Nanobody design against ribonuclease Z from Lutibacter sp.

Target sequence, possibly a single domain of the enzyme: MKITKTDNYLLIKPNGGSITEFVEKLIKEEKLIKENNLILDISEKFNTDFLNLNVFLPLNKQHKQNGTSFVIIFNNAFEEDLLDELDIVPTLTEAIDIIEMDNISRDLGF

Starting nanobody, numbered sequentially along the chain: EVQLQESGGGLVQAGGSLRLSCAASGRTFSIFMYGWFRQAPGKEREFVAEIKRSTGGTYYADSVKGRFTISRDNAKNTVYLQMNSLKPEDTAVYYCAALVKLEPPKVYWGQGTQVTVSS

Backbone model:
């Protein structure tokens, strides 16, 4: 997987293998990943409707417990009940906006 | 400006349910996040639940997980709190809040609705 570090988030892209293999790699790096705001851009490699995004729920929960943001870039169809759990947006610009507003919201008591 | 109006509070027996509503008006497309907070007599206001307007992402205080559900209807500019398995400890004034994307960002509050849970 490819990791791009910025001052405000890690951008992570899968570069091969299955979605399950990608999640396994993320879990191996869990301490580094969960201490940072995270943007997963999976739209390029996993560009199919109804990809199983449920695999990300455990990592999302860990980020919420740590007070860091977890945002997925995905622009294909997905199960709508995931909207109650995951921040899913179609573009990097929208993902960055979520990160910035999340930082502000934590400062304001949300 | 954003205005928030809560409704749905009342008196309910322990184990019962209530559904709170909060209608938003004004610059509602600028709302980033809705929240529910509560304040019991003699205590500080505490966070209950939140939902992002655009993504629907949610988060809950530990004390209400599994019992309360936040939801929103963006077509009606309304956020809801479904409260199930209510306990006397849930007795409080419940406040709707909205974090609005202004420069600088600002939180708007409703006037509150009383929830009383009797044993």
């Amino acid at each position: 997987m490819k990791i791009t570090k910025t001052d405000n988030y890690l951008l992570i892209k899968p570069n091969g293998g299955s979605i399950t293999e990608f999640v396994e790699k993320l879990i191996k790096e869990e301490k580094l990943i969960k201490e940072n705001n995270l943007i997963l851009d999976i739209s390029e490699k996993f560009n199919t409707d109804f990809l199983n995004l449920n695999v990300f729920l455990p990592l999302n929960k860990q980020h919420k417990q740590n007070g860091t943001s977890f945002v997925i870039i995905f622009n294909n169809a997905f199960e709508e009940d995931l909207l109650d759990e995951l921040d899913i947006v179609p573009t990097l610009t929208e993902a960055i906006d979520i990160i910035e507003m999340d930082n502000i919201s934590r400062d304001l008591g949300f | 400006e954003v205005q928030l109006q809560e409704s749905g509070g009342g008196l309910v027996q322990a184990g019962g349910s209530l559904r709170l509503s909060c209608a938003a008006s004004g610059r509602t497309f600028s709302i980033f996040m809705y929240g529910w907070f509560r304040q019991a007599p003699g205590k500080e206001r505490e966070f209950v639940a939140e939902i992002k307007r655009s993504t629907g992402g949610t988060y809950y205080a530990d004390s209400v997980k599994g019992r309360f559900t936040i939801s929103r209807d963006n077509a009606k500019n309304t956020v809801y709190l479904q409260m199930n398995s209510l306990k006397p400890e849930d007795t409080a004034v419940y406040y709707c809040a909205a974090l609005v994307k202004l420069e600088p960002p600002k939180v708007y509050w409703g006037q509150g609705t009383q929830v009383t849970v009797s044993s």

Every structure here is computed, and every binding outcome is inferred from those structures rather than measured.

Trial 1 makes G57S in the nanobody's CDR2, which is predicted to be advantageous. The glycine offers only a backbone hydrogen bond to the backbone of target L83. Serine keeps that bond and adds one to target D87. A small hydroxyl is a natural partner for a carboxylate, which probably explains the gain. This variant becomes the incumbent, the design on which later trials build and against which they are judged.

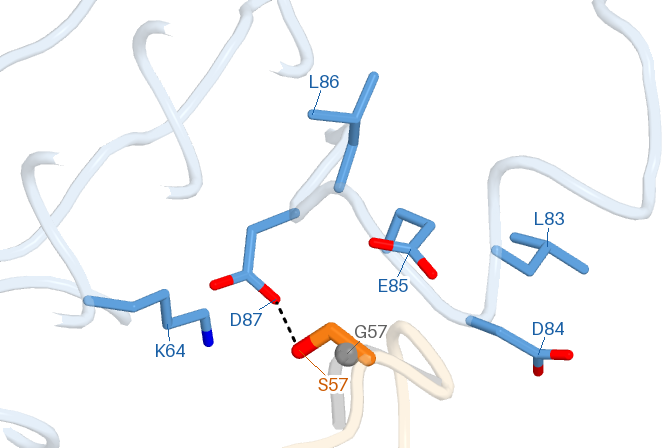
G57S near target L83, D84 and D87, with the old side chain in gray, the new one in orange and target residues in blue. These views use one predicted model apiece and draw its polar contacts as dashes; the text follows the consensus of the predictions, so the two can differ.

Trial 2, F32E in CDR1, is a predicted loss. The phenylalanine lies against target I98 and M101, whereas glutamate reaches only the methionine. Nearby contacts shift too, with binder M33 and K52 meeting target M101 as binder L99 leaves it. A carboxylate is likely a poor substitute for a ring on this hydrophobic patch, and F32 stays.

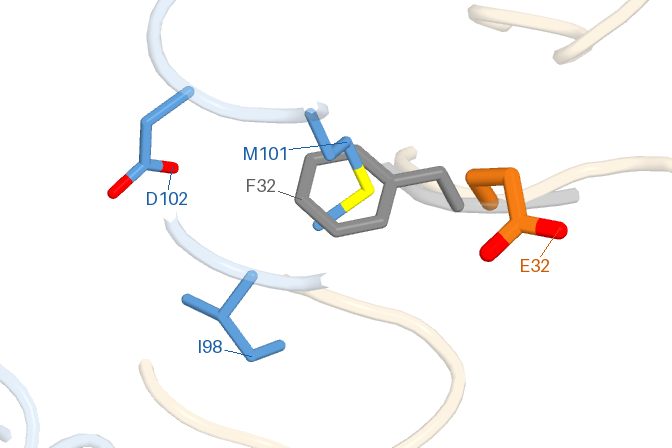
F32E beside target I98, M101 and D102.

Trial 3 combines F32L, Y34E and G56F, and the set is predicted to be tolerated, with no clear change. Leucine holds target M101 but gives up I98, while positions 34 and 56 remain at the fringe of the interface. Elsewhere, binder T55 picks up target I98, and binder E50 and K65 form salt bridges with target K64 and E85, respectively. These additions may offset what is lost, but the incumbent stands.

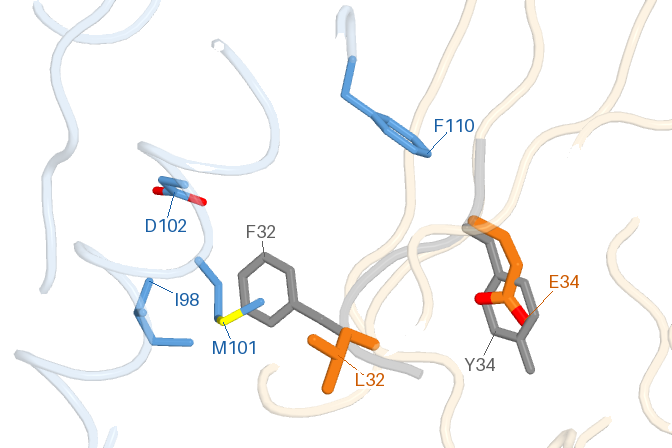
F32L and Y34E with target I98, M101, D102 and F110.

In trial 4, V107F in CDR3 is predicted to be damaging. Valine already rests against target L108 and F110, and the larger ring finds no new partner. Binder F47, in the framework, also loses touch with target F110. The extra bulk may disturb how that target ring is seated, so the valine is kept.

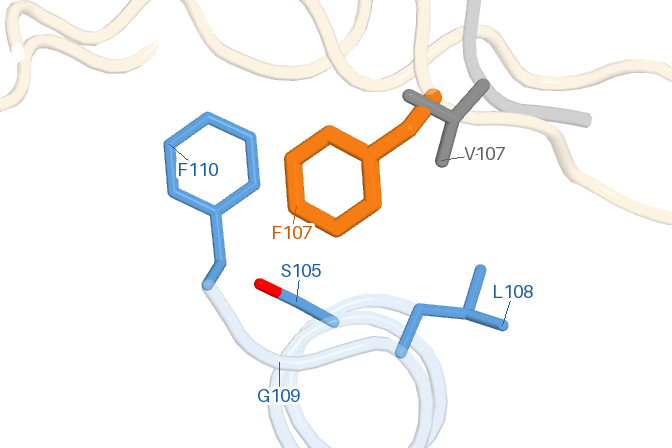
V107F among target S105, L108, G109 and F110.

Trial 5 brings together F32I, Y59D and V107F, for a large predicted loss. The complex can no longer be modelled reliably, so there are no new contacts to read. In the incumbent, these positions cover target I98 and M101, K64, and L108 and F110, respectively. V107F is unfavorable alone, but this trial cannot divide the blame further, and all are dropped.

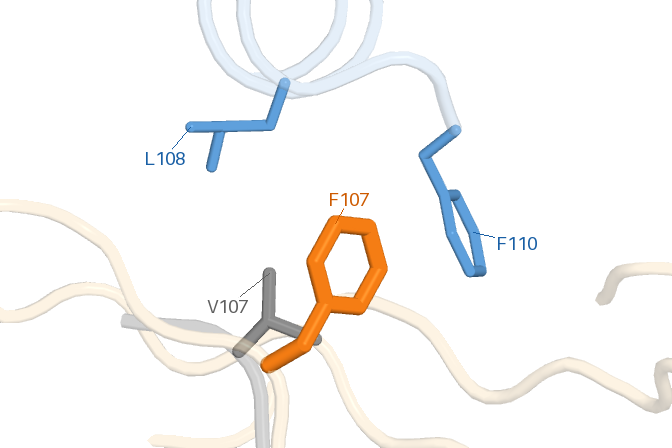
V107F next to target L108 and F110.

Y34T, Y59H and K101S make up trial 6 and are together predicted to be damaging. Position 34 still only grazes target F110, and histidine takes over the tyrosine's contact with target K64. The clearest difference is at binder position 101, where serine still touches target M101 but cannot replace the lysine's salt bridge to target D97. That missing charge pair is a plausible cause, though it is not tested separately. The incumbent is unchanged.

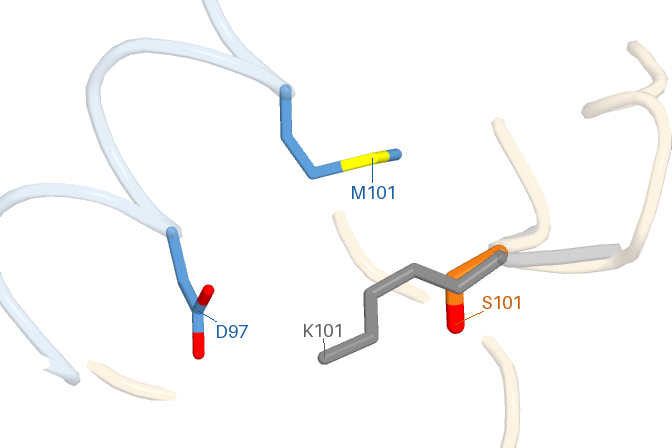
K101S facing target D97 and M101.

Trial 7 introduces S54L, K101R and K106E, and the result is a predicted gain. Arginine preserves both the salt bridge to target D97 and the contact with target M101. Leucine gives up the serine's faint touch on target I98, and position 106 has no lasting partner before or after. Arginine's broad charged group may suit the aspartate better, but the contacts do not explain the gain or single out a mutation. All three enter the incumbent.

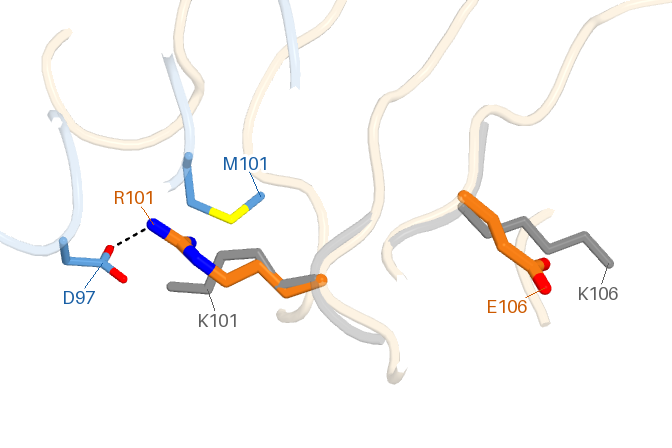
K101R and K106E, shown with target D97 and M101.

For trial 8 the mutations are Y34Q, G56I and S57T, a combination predicted to be severely damaging. Threonine retains the hydrogen bond to target D87 and extends its contact to E85 and L86, while positions 34 and 56 stay marginal. Binder P105 slips off target M101, although other contacts appear. Little here accounts for so large a drop. Branched residues at 56 and 57 might strain the CDR2 backbone, and the set is discarded.

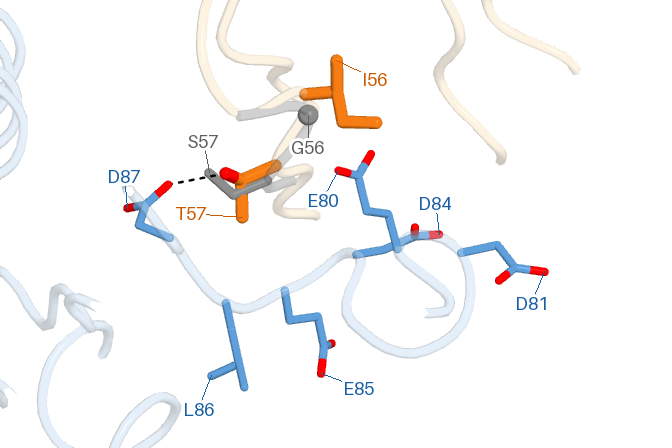
S57T and G56I along the target stretch from D84 to D87.

Trial 9 tests G35E, and the predicted loss is large. The glycine lies just within reach of target F110, and with glutamate there the model finds no dependable binding arrangement. Position 35 probably has little room for a long, charged side chain, whether because of the target's ring or the nanobody's own packing. The glycine remains.

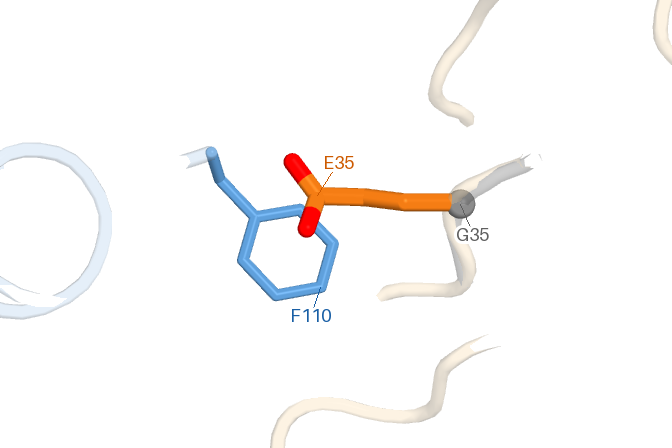
G35E near target F110, with the variant superimposed on the incumbent's pose.

M33D, in trial 10, is predicted to be highly damaging. The methionine leans on target F110, and the aspartate variant yields no trustworthy complex. Aspartate lacks the long nonpolar chain that covers the ring, and it would place a negative charge near target D102. Either could contribute, and the mutation is set aside.

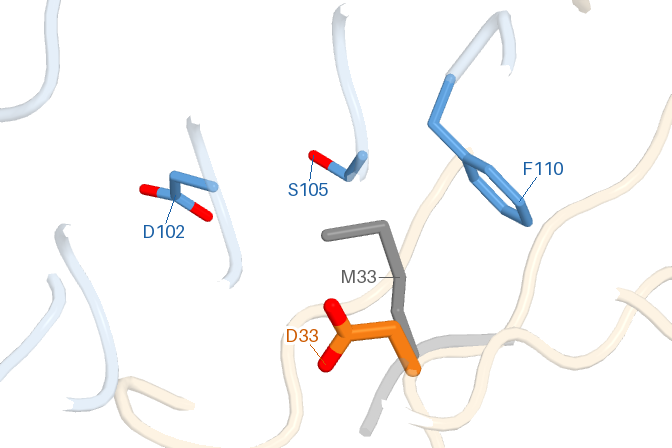
M33D with target D102, S105 and F110, the variant overlaid on the incumbent's pose.

Trial 11 makes L99F in CDR3, giving a large predicted loss. Leucine sits among target M101, S105 and F110, linking the target helix to the terminal phenylalanine. With a ring in its place, the binding mode becomes uncertain. The space is plausibly too tight for the larger, flatter side chain, so L99 is retained.

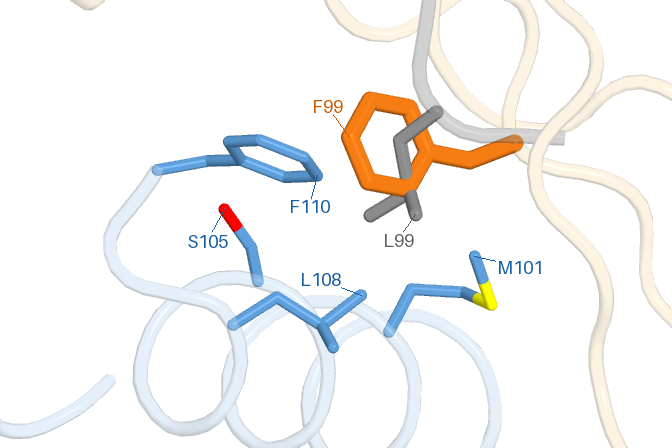
L99F surrounded by target M101, S105, L108 and F110.

In trial 12, P105A is predicted to be tolerated, leaving the design about level. Proline lies against target M101 and I104, whereas alanine only brushes these and L108. Since loosening the contact costs so little, this part of CDR3 seems to be a secondary support. With no gain on offer, the incumbent keeps its proline.

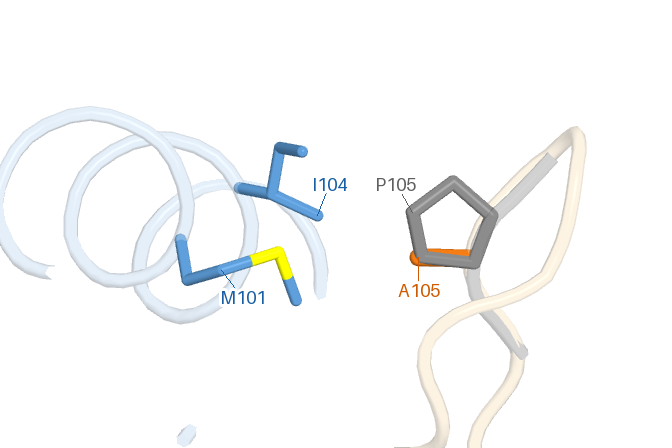
P105A beside target M101 and I104.

Trial 13 takes F32I alone, and it is predicted to be severely damaging. Isoleucine touches target M101 but not I98, and binder L99 and P105 both lose target M101, though binder A97 gains target F110. Glutamate and leucine also miss I98 with milder outcomes, so that cannot be the whole reason. Branching close to the backbone may unsettle the packing around the target methionine. The mutation is rejected, and it could account for much of the loss in trial 5.

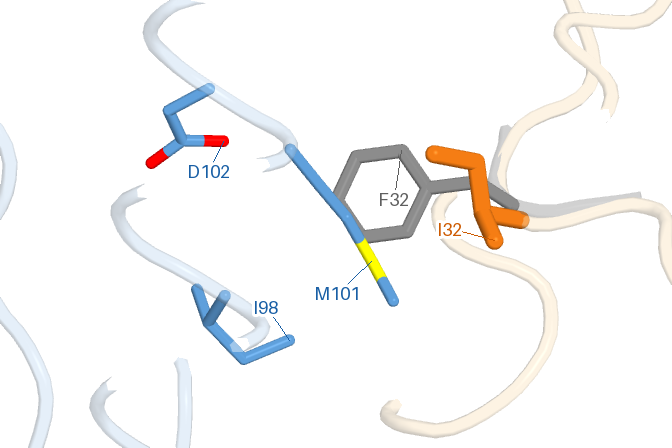
F32I against target I98, M101 and D102.

Trial 14 rewrites CDR2 with T55G, S57R and T58R, at a predicted loss. R57 forms salt bridges with target D87 and D102, but also comes close to the positive charge of target K64. Meanwhile, the hydrogen bond from T55 to target D87 disappears, as do those from T58 to the backbone of target D84. The new charge pairs apparently do not repay the loss of these close polar contacts, and the incumbent's loop is kept.

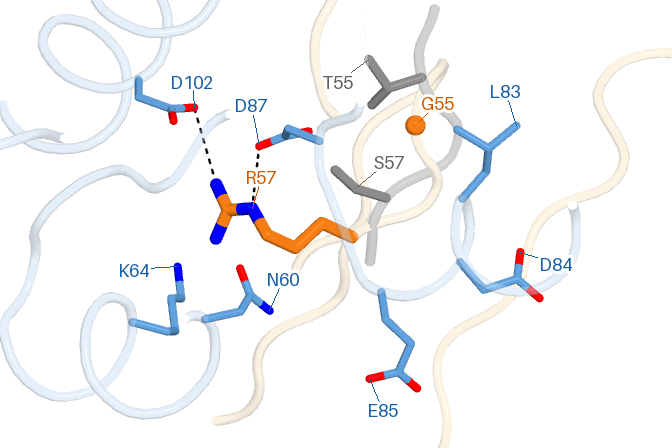
S57R and T55G near target K64, D84, D87 and D102.

T58V, in trial 15, is predicted to be tolerated, with no appreciable change. Valine has threonine's shape without its hydroxyl. It gives up the side-chain hydrogen bond to the backbone of target D84, but keeps the bond between the two backbones and nestles against that residue. The hydroxyl therefore seems dispensable when the backbone pairing survives. The incumbent retains T58.

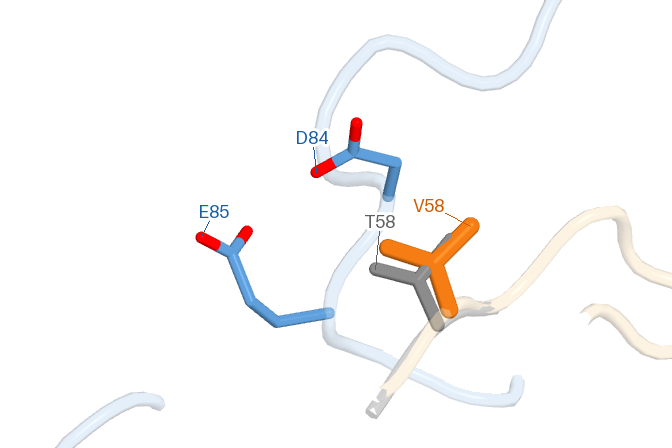
T58V alongside target D84 and E85.

Trial 16 tries L99I, and a large predicted loss follows. Leucine's contacts with target M101, S105 and F110 give way to a complex that cannot be placed with any certainty. Isoleucine has the same size and similar hydrophobicity, but branches nearer the backbone. Taken with L99F, this suggests that the site depends on leucine's particular shape, and leucine stays.

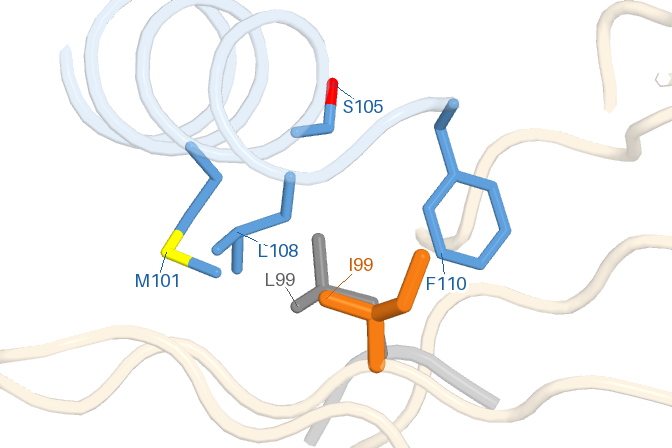
L99I among target M101, S105, L108 and F110, with the variant aligned to the incumbent's pose.

Trial 17 groups Y34W, T58I and R101F, which are predicted to be strongly damaging. Tryptophan still only skims target F110, and isoleucine keeps the backbone bond to target D84 without the hydroxyl's bond. Phenylalanine abandons target D97 and M101 for I104, while binder F32 loses target I98 and binder P105 loses target M101. As in trial 6, removing the salt bridge accompanies a loss, though the other mutations may share responsibility. None is carried forward.

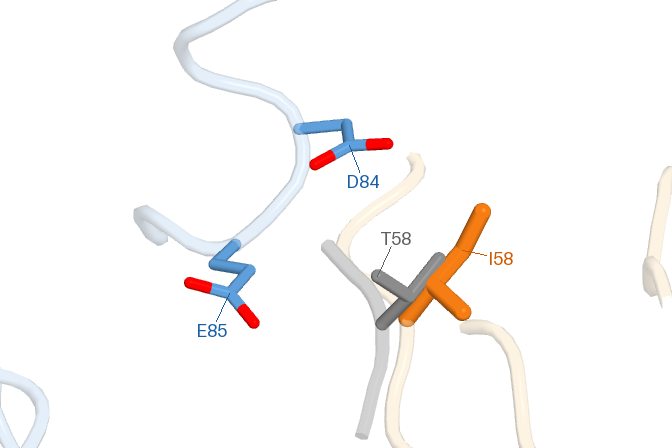
T58I next to target D84 and E85.

Trial 18 makes M33K, which is predicted to be advantageous. Lysine preserves the methionine's contact with target F110 and adds a hydrogen bond to target S105, and binder A97 also comes to rest on target F110. A long hydrocarbon stem with a polar tip seems to serve both the ring and the serine. Its positive charge may also suit nearby target D102, in keeping with the loss for aspartate, although no salt bridge is seen. This variant becomes the incumbent.

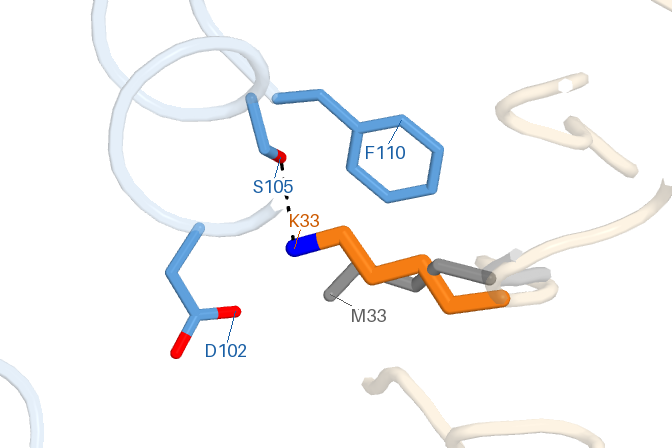
M33K with target D102, S105 and F110.

That incumbent is the best design overall, carrying M33K, S54L, G57S, K101R and K106E. Its interface is modelled with confidence, and it represents a large predicted gain over the start.

Final nanobody: EVQLQESGGGLVQAGGSLRLSCAASGRTFSIFKYGWFRQAPGKEREFVAEIKRLTGSTYYADSVKGRFTISRDNAKNTVYLQMNSLKPEDTAVYYCAALVRLEPPEVYWGQGTQVTVSS

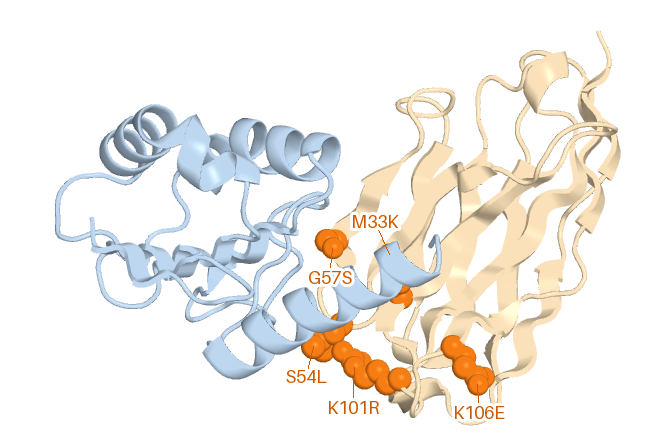
The final complex, with the target in pale blue, the nanobody in pale orange and the side chains that differ from the start as orange spheres.

The predictions favor a binder that closely fits the nonpolar surface formed by target I98, M101, L108 and F110. On the nanobody, that means phenylalanine at 32, leucine at 99, valine at 107 and glycine at 35, with F37 and A97 also meeting target F110. Position 33 does best with lysine, which covers that ring while bonding to target S105. Binder position 101 appears to want a long, positive side chain for target D97, although the evidence comes only from combined mutations.

Along the target loop from D84 to D87, the predictions favor small polar residues and an intact backbone pairing. Binder T55 and S57 hydrogen-bond to target D87, K52 pairs with target D87 and D102, and position 58 holds the backbone of target D84 about equally well as threonine or valine. Binder P105 can also give way to alanine at little predicted cost.

The changes to avoid are acidic residues at binder positions 32, 33 and 35, isoleucine at 32 or 99, and phenylalanine at 99 or 107. Trading the CDR2 threonines and serine for glycine and arginines is also disfavored, despite the acidic surface nearby. The clearest predicted gains from single mutations come from keeping an existing contact and adding a hydrogen bond beside it.